# Refining a minibinder against a chorismate mutase domain

The target was a chorismate mutase domain-containing protein from Candidatus Woykebacteria, and the binder was a 72-residue helical miniprotein.

Target sequence: MAKLRDLNTARRQIDAIDSELVESLARRLKVARELANLKREAGLKIRQPDRERAVLEAVAAKAKRLGVSPRLVRSLFRQIIDESVREEEETGKKGRGRRKTKTP

Starting binder: SSLEEAFEDPEFVEKFEDMMIDGEDLDDEEAAEKFVKLMEKRGVKINFEEAKEFIKEFREAYRELFGEDASQ

The predicted pose of the binder on its target:
């Protein structure tokens, strides 16, 4: 009897997609660290609110074209950007450091 | 910023997307002019040069995400 995709197959596909998401986030954070170094060498600020808003609206627009909630995507990317900026600012103050409590 | 307040309103976001994504091809200056008017209808003043810079940054980010301009 032909059925919808096997539950186990669908779960494995979701797991694979989740892995790709985490790997992409890791690559994004690595590039953000490199960008932070370039900004410091150029004397630029790490936090750029208008640029960040432009990016949020661009990813929301892509979400809309793909049938994904723009609100969800905007919220996720706000968190990603905020974490990236926080990490970049901490890296710039590197020295004998204190451990810092992470937020998810 | 005045941008943050405007983009919290779902109706404003819809009109912005209609203008930039679903609408006619507008150059940066035409899009900035319409954006200023859209902001003014919300009671938020933004000068033309700030609007133009925001439009350019949005289009740059969108192009990087899709490989195309947002006005298509």
């Amino acid at each position: 009897m032909a059925k919808l995709r096997d539950l186990n197959t669908a779960r494995r596909q979701i797991d694979a997609i989740d892995s790709e998401l985490v790997e992409s986030l890791a690559r994004r954070l690595k590039v953000a660290r490199e960008l932070a170094n370039l900004k410091r060498e150029a004397g630029l600020k790490i936090r750029q609110p208008d640029r960040e808003r432009a990016v949020l609206e661009a990813v929301a627009a892509k979400a809309k074209r793909l049938g994904v909630s723009p609100r969800l995507v905007r919220s996720l990317f706000r968190q990603i950007i905020d974490e990236s900026v926080r990490e970049e600012e901490e890296t710039g103050k590197k020295g004998r450091g204190r451990r810092k409590t992470k937020t998810p | 910023s005045s941008l943050e307040e405007a983009f919290e309103d779902p109706e404003f976001v819809e009109k912005f997307e209609d203008m930039m994504i679903d609408g006619e091809d507008l150059d940066d200056e035409e899009a900035a002019e319409k954006f200023v008017k859209l902001m003014e209808k919300r009671g938020v003043k933004i000068n033309f040069e700030e609007a133009k810079e925001f439009i350019k940054e949005f289009r740059e980010a969108y192009r990087e995400l899709f490989g195309e301009d947002a006005s298509q």

The site was a helical surface where target Ala54, Val55, Ala58, Val59 and Ala61 lay among charged residues, including Arg51, Arg53, Glu57, Lys62 and Lys64. Binder helices 1, 2 and 4 faced it. All structures and outcomes here are computational predictions, untested by experiment. Each variant was made from, and compared with, the best design so far, called the working design.

## 1. Phe58 to Leu and Leu65 to Ile

In binder helix 4, Phe58 packed against target Glu57 and Ala58, while Leu65 touched target Ala58, Val59 and Lys62. Mutating both was predicted to weaken binding greatly, and no reliable pose emerged. Side-chain shape may matter here beyond hydrophobicity, though neither mutation can be blamed individually.

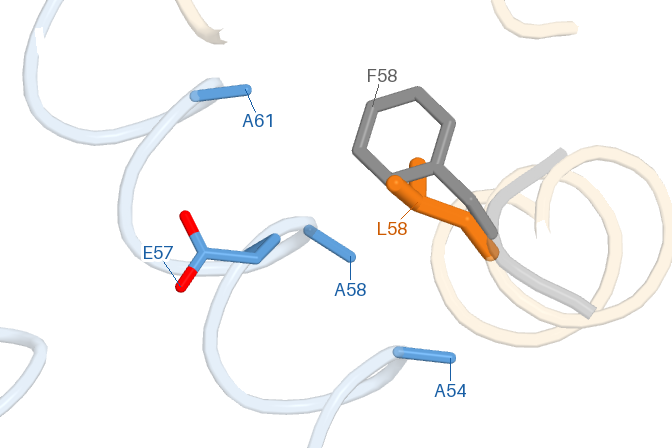
Binder Phe58 to Leu near target Glu57 and Ala58, with the old side chain gray, the new one orange and target residues blue. Throughout, dashed lines are the polar contacts of just the one model drawn; the description keeps to bonds found in a majority of the models.

## 2. Phe58 to Tyr

Tyrosine added a hydroxyl to the binder ring lying against target Glu57 and Ala58. Predicted affinity was lower, and the binder could not be placed with confidence. The site may lack room or a partner for that polar group.

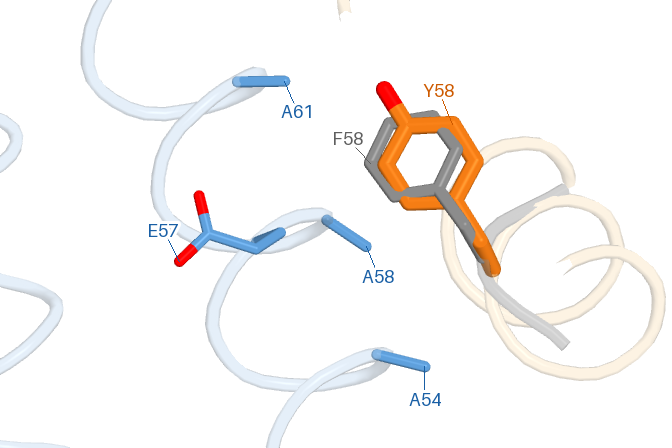
Binder Phe58 to Tyr near target Ala54, Glu57, Ala58 and Ala61.

## 3. Val13 to Ser and Glu17 to Ile

In binder helix 2, Val13 only grazed target Glu57 and Arg74, and Glu17 formed a salt bridge with target Lys64. The double mutant was predicted to bind far better and became the working design.

Ser13 hydrogen-bonded to target Glu57 and Arg74, while Ile17 packed on target Ala60 and Ala61. Binder Pro10 and Glu14 also reached target Arg71. Each new side chain plausibly suited its surroundings, a hydroxyl among charges and a hydrocarbon over alanines, but their contributions were not separated.

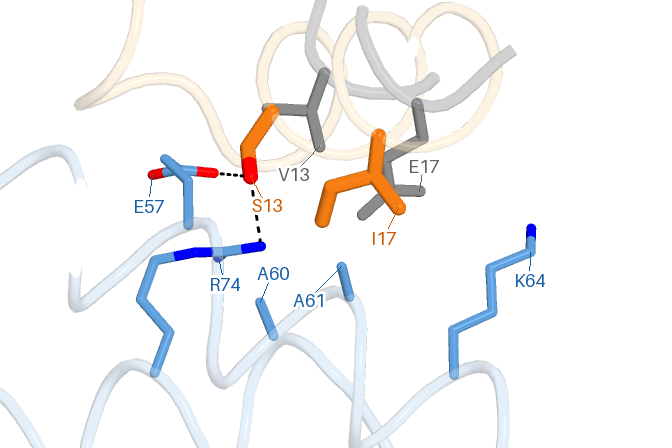
Binder Glu17 to Ile and Val13 to Ser, with target Glu57, Ala60, Ala61, Lys64 and Arg74.

## 4. Ser13 to Val and Phe16 to Leu

Binder Ser13 hydrogen-bonded to target Glu57 and Arg74, and Phe16 rested on that same glutamate. Together the mutations were predicted to impair binding severely. Val13 touched target Arg74 without serine's hydrogen bonds, and Leu16 still met target Glu57. The missing hydroxyl, the missing ring or both could be responsible.

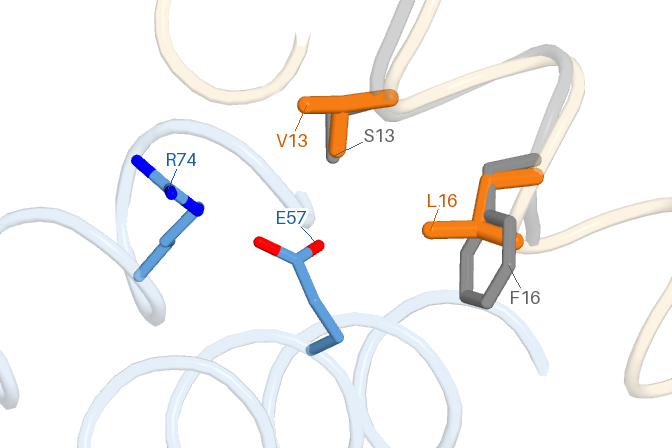
Binder Ser13 to Val and Phe16 to Leu beside target Glu57 and Arg74.

## 5. Ile17 to Met

Binder Ile17 covered target Ala60 and Ala61. With methionine there, predicted affinity was lower. Met17 kept both alanines and reached target Pro70, but neighboring binder residues lost contacts with target Arg71 and Arg74. The longer side chain may have disturbed the seating of helix 2.

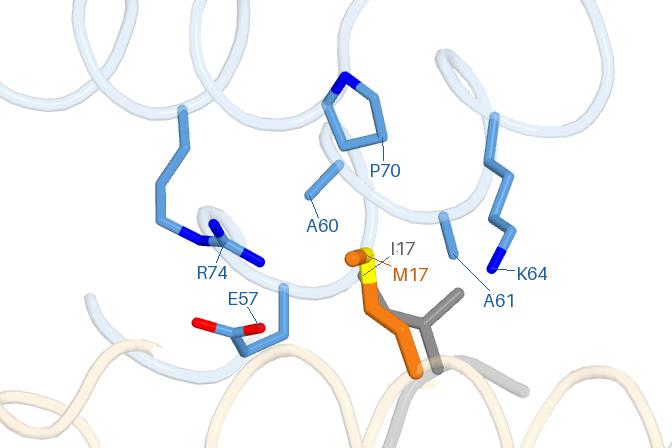
Binder Ile17 to Met near target Ala60, Ala61 and Pro70.

## 6. Phe16 to Trp and Ala61 to Arg

Binder Phe16 touched target Glu57, and binder Ala61, in helix 4, touched target Val55. Enlarging both left predicted affinity about the same, so the working design stood. Trp16 kept the glutamate contact. Arg61 added packing on target Arg51 and Ala54, perhaps offset by repulsion between the arginines.

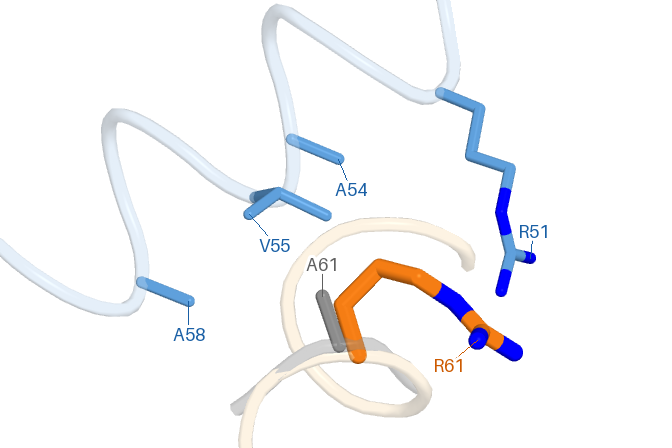
Binder Ala61 to Arg among target Arg51, Ala54, Val55 and Ala58.

## 7. Tyr62 to Pro

Binder Tyr62, in helix 4, lay across target Ala58, Ala61 and Lys62. Proline was predicted to weaken binding sharply. The pose shifted, and Pro62 touched only target Ala58. Proline removes both the broad ring and a backbone hydrogen-bond donor, so packing and helix geometry probably both suffered.

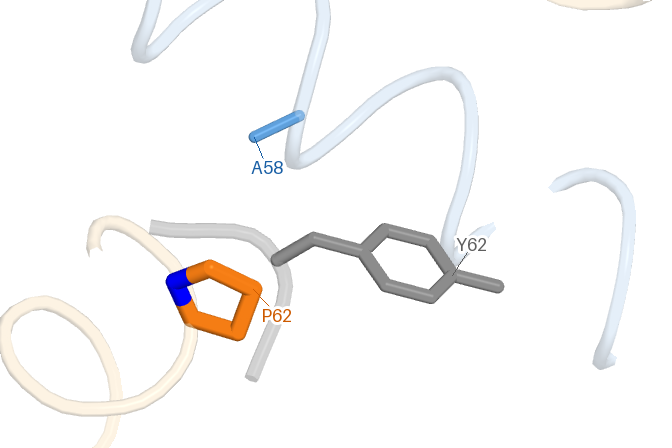
Binder Tyr62 to Pro near target Ala58, with the old binder laid onto the new pose.

## 8. Phe58 to Lys

In the working design, binder Phe58 contacted target Glu57, Ala58 and Ala61. The lysine variant was predicted to bind far worse and had no dependable pose. Although lysine could in principle pair with the glutamate, a flexible, charged chain is probably a poor cover for the alanines.

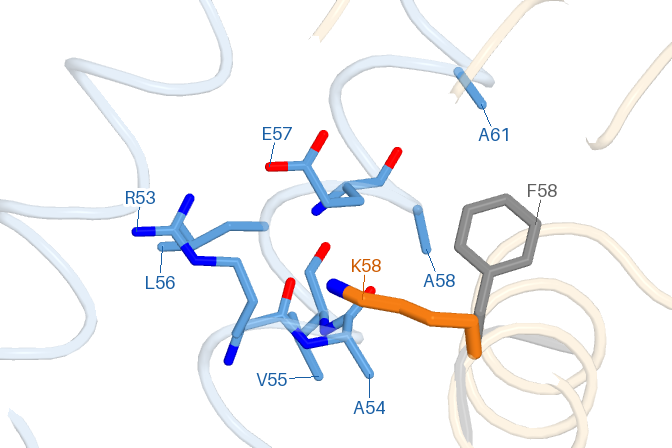
Binder Phe58 to Lys near target Glu57, Ala58 and Ala61, with the variant laid onto the earlier design's pose.

## 9. Phe58 to Leu and Tyr62 to Lys

The binder's Phe58 and Tyr62 rings both rested on target Ala58 and Ala61. Replacing them gave much lower predicted affinity and an uncertain placement. The pair of mutations likely reduced coverage of the alanines, while adding positive charge near target Lys62 and Arg65.

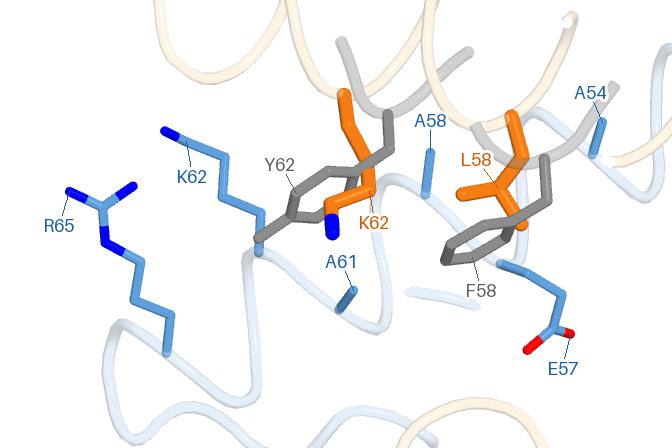
Binder Phe58 to Leu and Tyr62 to Lys, with target Ala58, Ala61, Lys62 and Arg65.

## 10. Asp18 to Glu

Binder Asp18, in helix 2, formed a salt bridge with target Lys64. Lengthening it made little difference to predicted binding, and the mutation was not kept. Glu18 retained the bridge, presumably because a flexible lysine can meet either acid.

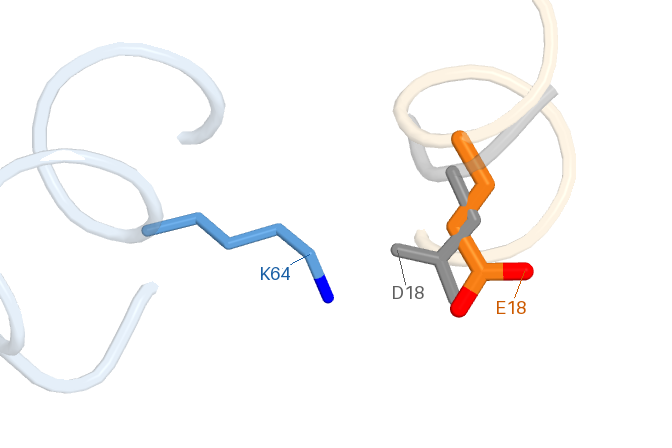
Binder Asp18 to Glu beside target Lys64.

## 11. Glu57 to Asp

The binder's own Glu57, in helix 4, paired with target Arg51. Predicted affinity was essentially unchanged with aspartate, so the working design remained. The shorter acid still reached the arginine, suggesting some freedom in length.

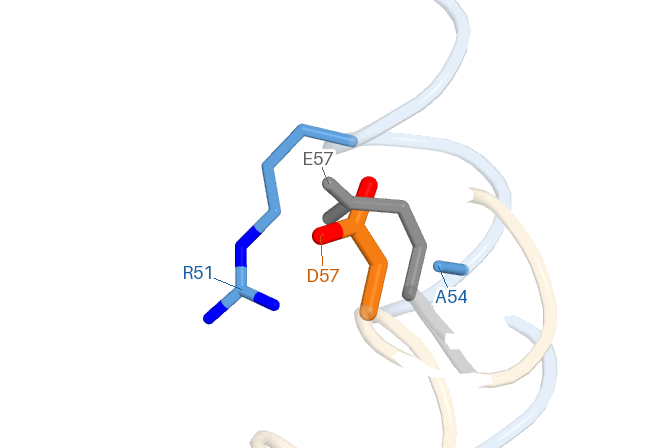
Binder Glu57 to Asp near target Arg51 and Ala54.

## 12. Glu57 to Asn

Asparagine removed the charge that binder Glu57 presented to target Arg51. This variant was predicted to bind about as well and was not adopted. Asn57 merely brushed target Arg51 and Ala54, so the salt bridge apparently contributed little.

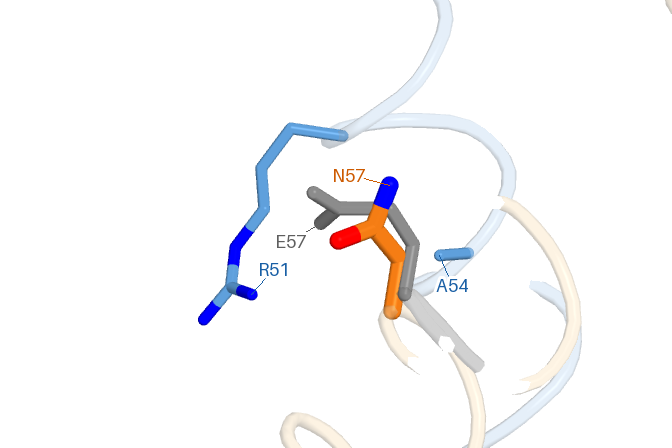
Binder Glu57 to Asn near target Arg51 and Ala54.

## 13. Phe16 to Pro and Ile17 to Met

Binder Phe16 packed on target Glu57, and Ile17 on target Ala60 and Ala61. The two mutations were predicted to impair binding greatly. Pro16 made no lasting contact, Met17 moved from the alanines to target Glu57, and binder Ser13 lost its hydrogen bond to that residue. Met17 alone had been less damaging, suggesting that proline added harm, perhaps by distorting helix 2.

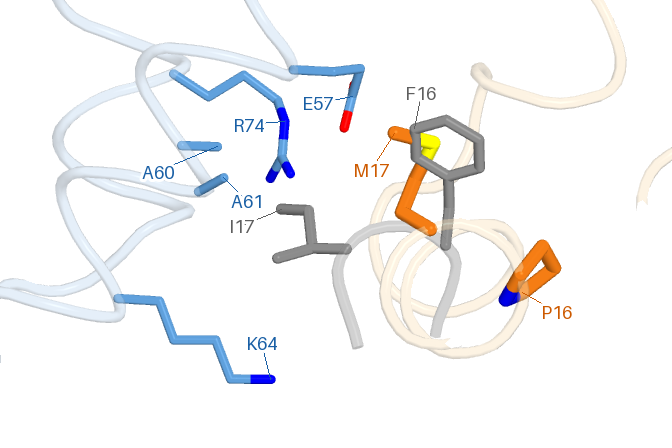
Binder Ile17 to Met and Phe16 to Pro near target Glu57, Ala60 and Ala61.

## 14. Glu4 to Asp and Phe58 to Ser

In helix 1, binder Glu4 paired with target Arg53 while sitting near the like-charged target Asp50. Binder Phe58 covered target Glu57, Ala58 and Ala61. Predicted affinity was far lower after both mutations, with no trustworthy pose. Earlier variants make the loss of the ring the likelier cause, although Asp4 was never tested alone.

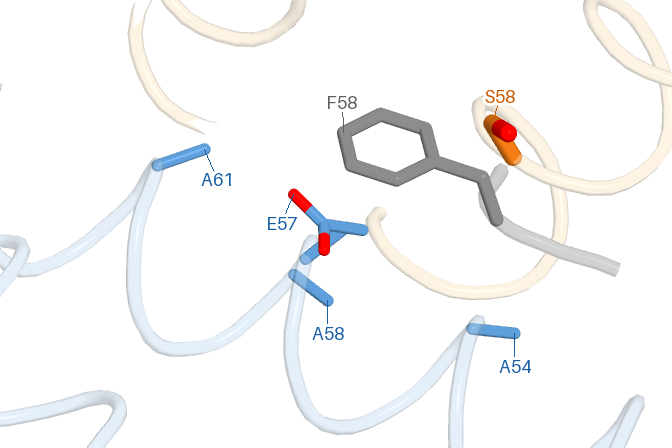
Binder Phe58 to Ser near target Glu57, Ala58 and Ala61.

## 15. Phe7 to Trp

Binder Phe7, in helix 1, lay against target Arg53 and Glu57. Tryptophan was predicted to neither strengthen nor weaken binding appreciably, and it was not carried forward. It kept both contacts and added a backbone hydrogen bond with target Arg74. Either ring seemed to fit.

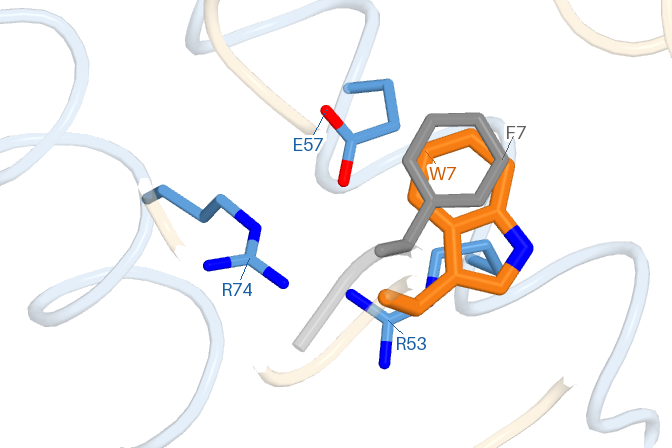
Binder Phe7 to Trp with target Arg53, Glu57 and Arg74.

## 16. Ile17 to Lys

Lysine replaced the binder isoleucine resting on target Ala60 and Ala61. The variant was predicted to bind much worse, and its position on the target was unresolved. A positive charge probably suited neither the nonpolar alanines nor nearby target Lys64 and Arg74.

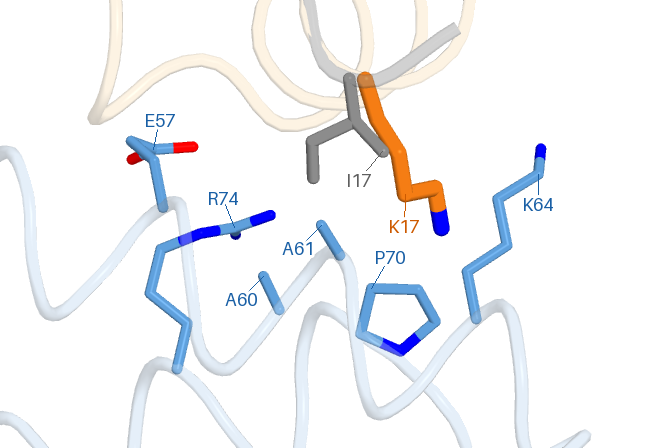
Binder Ile17 to Lys near target Ala60, Ala61, Lys64 and Arg74, with the variant laid onto the earlier design's pose.

## 17. Glu14 to Phe

Binder Glu14, in helix 2, formed a salt bridge with target Arg71. Phenylalanine was predicted to improve binding, and this variant became the working design.

Phe14 packed against target Pro70 and Arg71, while binder Glu11 took over the salt bridge. Proline and arginine both offer good surfaces for an aromatic ring, so the binder likely gained packing while keeping a charge partner for the arginine.

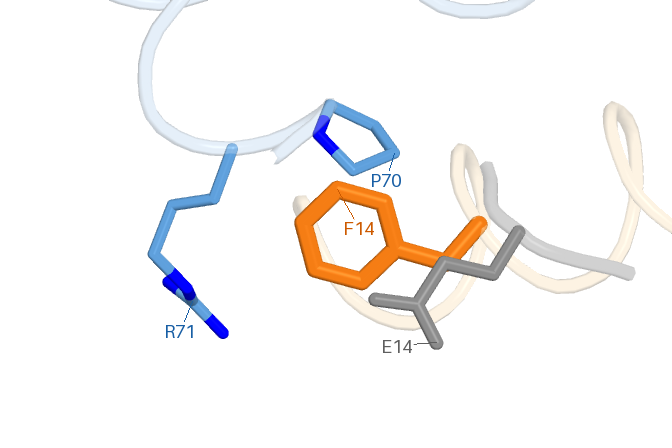
Binder Glu14 to Phe beside target Pro70 and Arg71.

## 18. Leu3 to Pro and Glu64 to Asp

Binder Leu3, at the start of helix 1, touched target Arg53, and Glu64, in helix 4, paired with target Arg51. Predicted affinity was higher with both mutations, which were carried forward.

Pro3 had no persistent target contact, and Asp64 kept the salt bridge. Elsewhere, binder Glu57 gained a bridge to target Arg53 and binder Phe66 reached target Ala58. These contacts do not clearly explain the gain or assign it to either mutation.

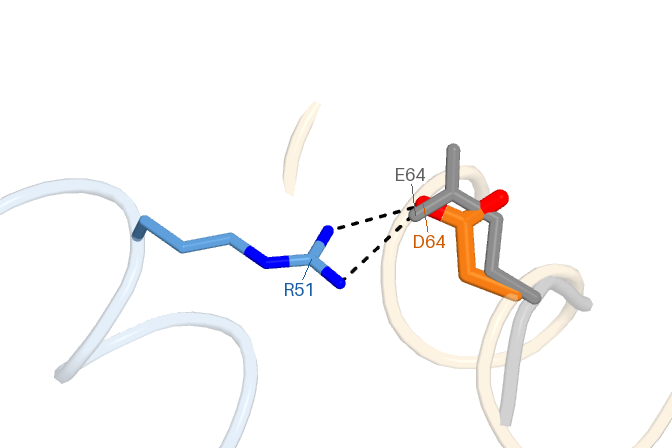
Binder Glu64 to Asp beside target Arg51.

## 19. Glu57 to Phe

Binder Glu57 now paired with target Arg53 and lay near target Asp50. Phenylalanine was predicted to weaken binding substantially. The ring packed on target Asp50 and Arg51, but binder Glu11 and Ser13 lost contacts with target Arg71 and Arg74, respectively. Since neutral asparagine had been tolerated in an earlier design, bulk or hydrophobicity seems a likelier cause than lost charge.

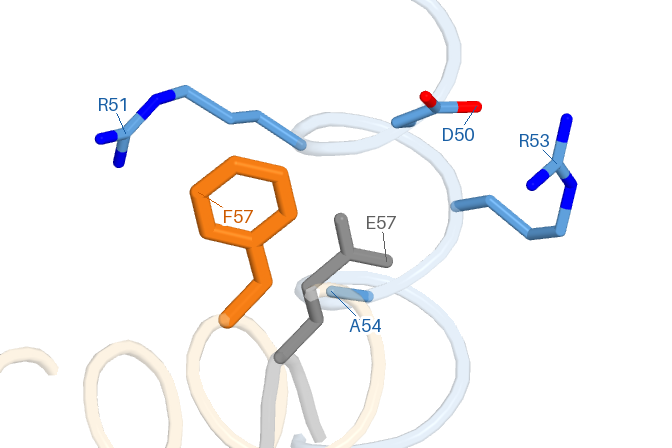
Binder Glu57 to Phe among target Asp50, Arg51, Arg53 and Ala54.

## What this target wants from a binder

Variant 18 was the best overall, with a confidently modelled interface and far higher predicted affinity than the start. It carried Leu3 to Pro, Val13 to Ser, Glu14 to Phe, Glu17 to Ile and Glu64 to Asp.

Final binder: SSPEEAFEDPEFSFKFIDMMIDGEDLDDEEAAEKFVKLMEKRGVKINFEEAKEFIKEFREAYRDLFGEDASQ

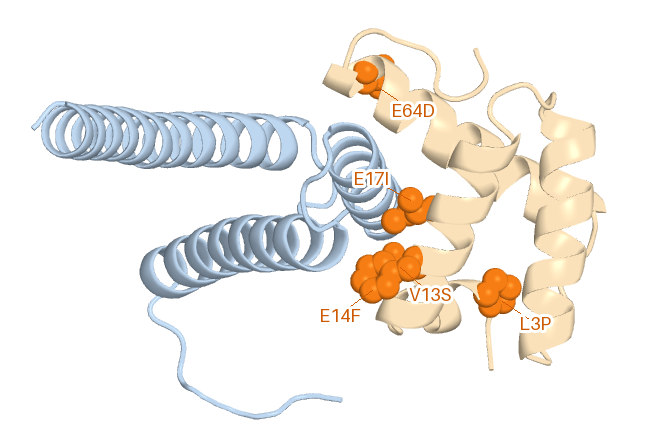
The final complex, with the target pale blue, the binder pale orange and side chains that differ from the start as orange spheres.

The predictions favor nonpolar cover for the target's alanine patch: binder Phe58 and Tyr62 over target Ala58 and Ala61, and compact Ile17 over target Ala60 and Ala61. Every variant that replaced one of these fared worse.

Around that core, they favor an aromatic ring at binder position 14 against target Pro70 and Arg71, and accept either Phe or Trp at 7 and, in the one pairing tried, at 16. Binder Ser13 offers a small polar partner for target Glu57 and Arg74, though its effect was never isolated. Binder acids at 11, 18 and 64 complement the basic rim, but swapping one for nonpolar packing can pay, as at 14.

The predictions argue against lysine over the alanines, even an added hydroxyl on binder Phe58, proline within binder helices 2 and 4, and a bulky ring at binder position 57, where Glu, Asp and Asn performed alike.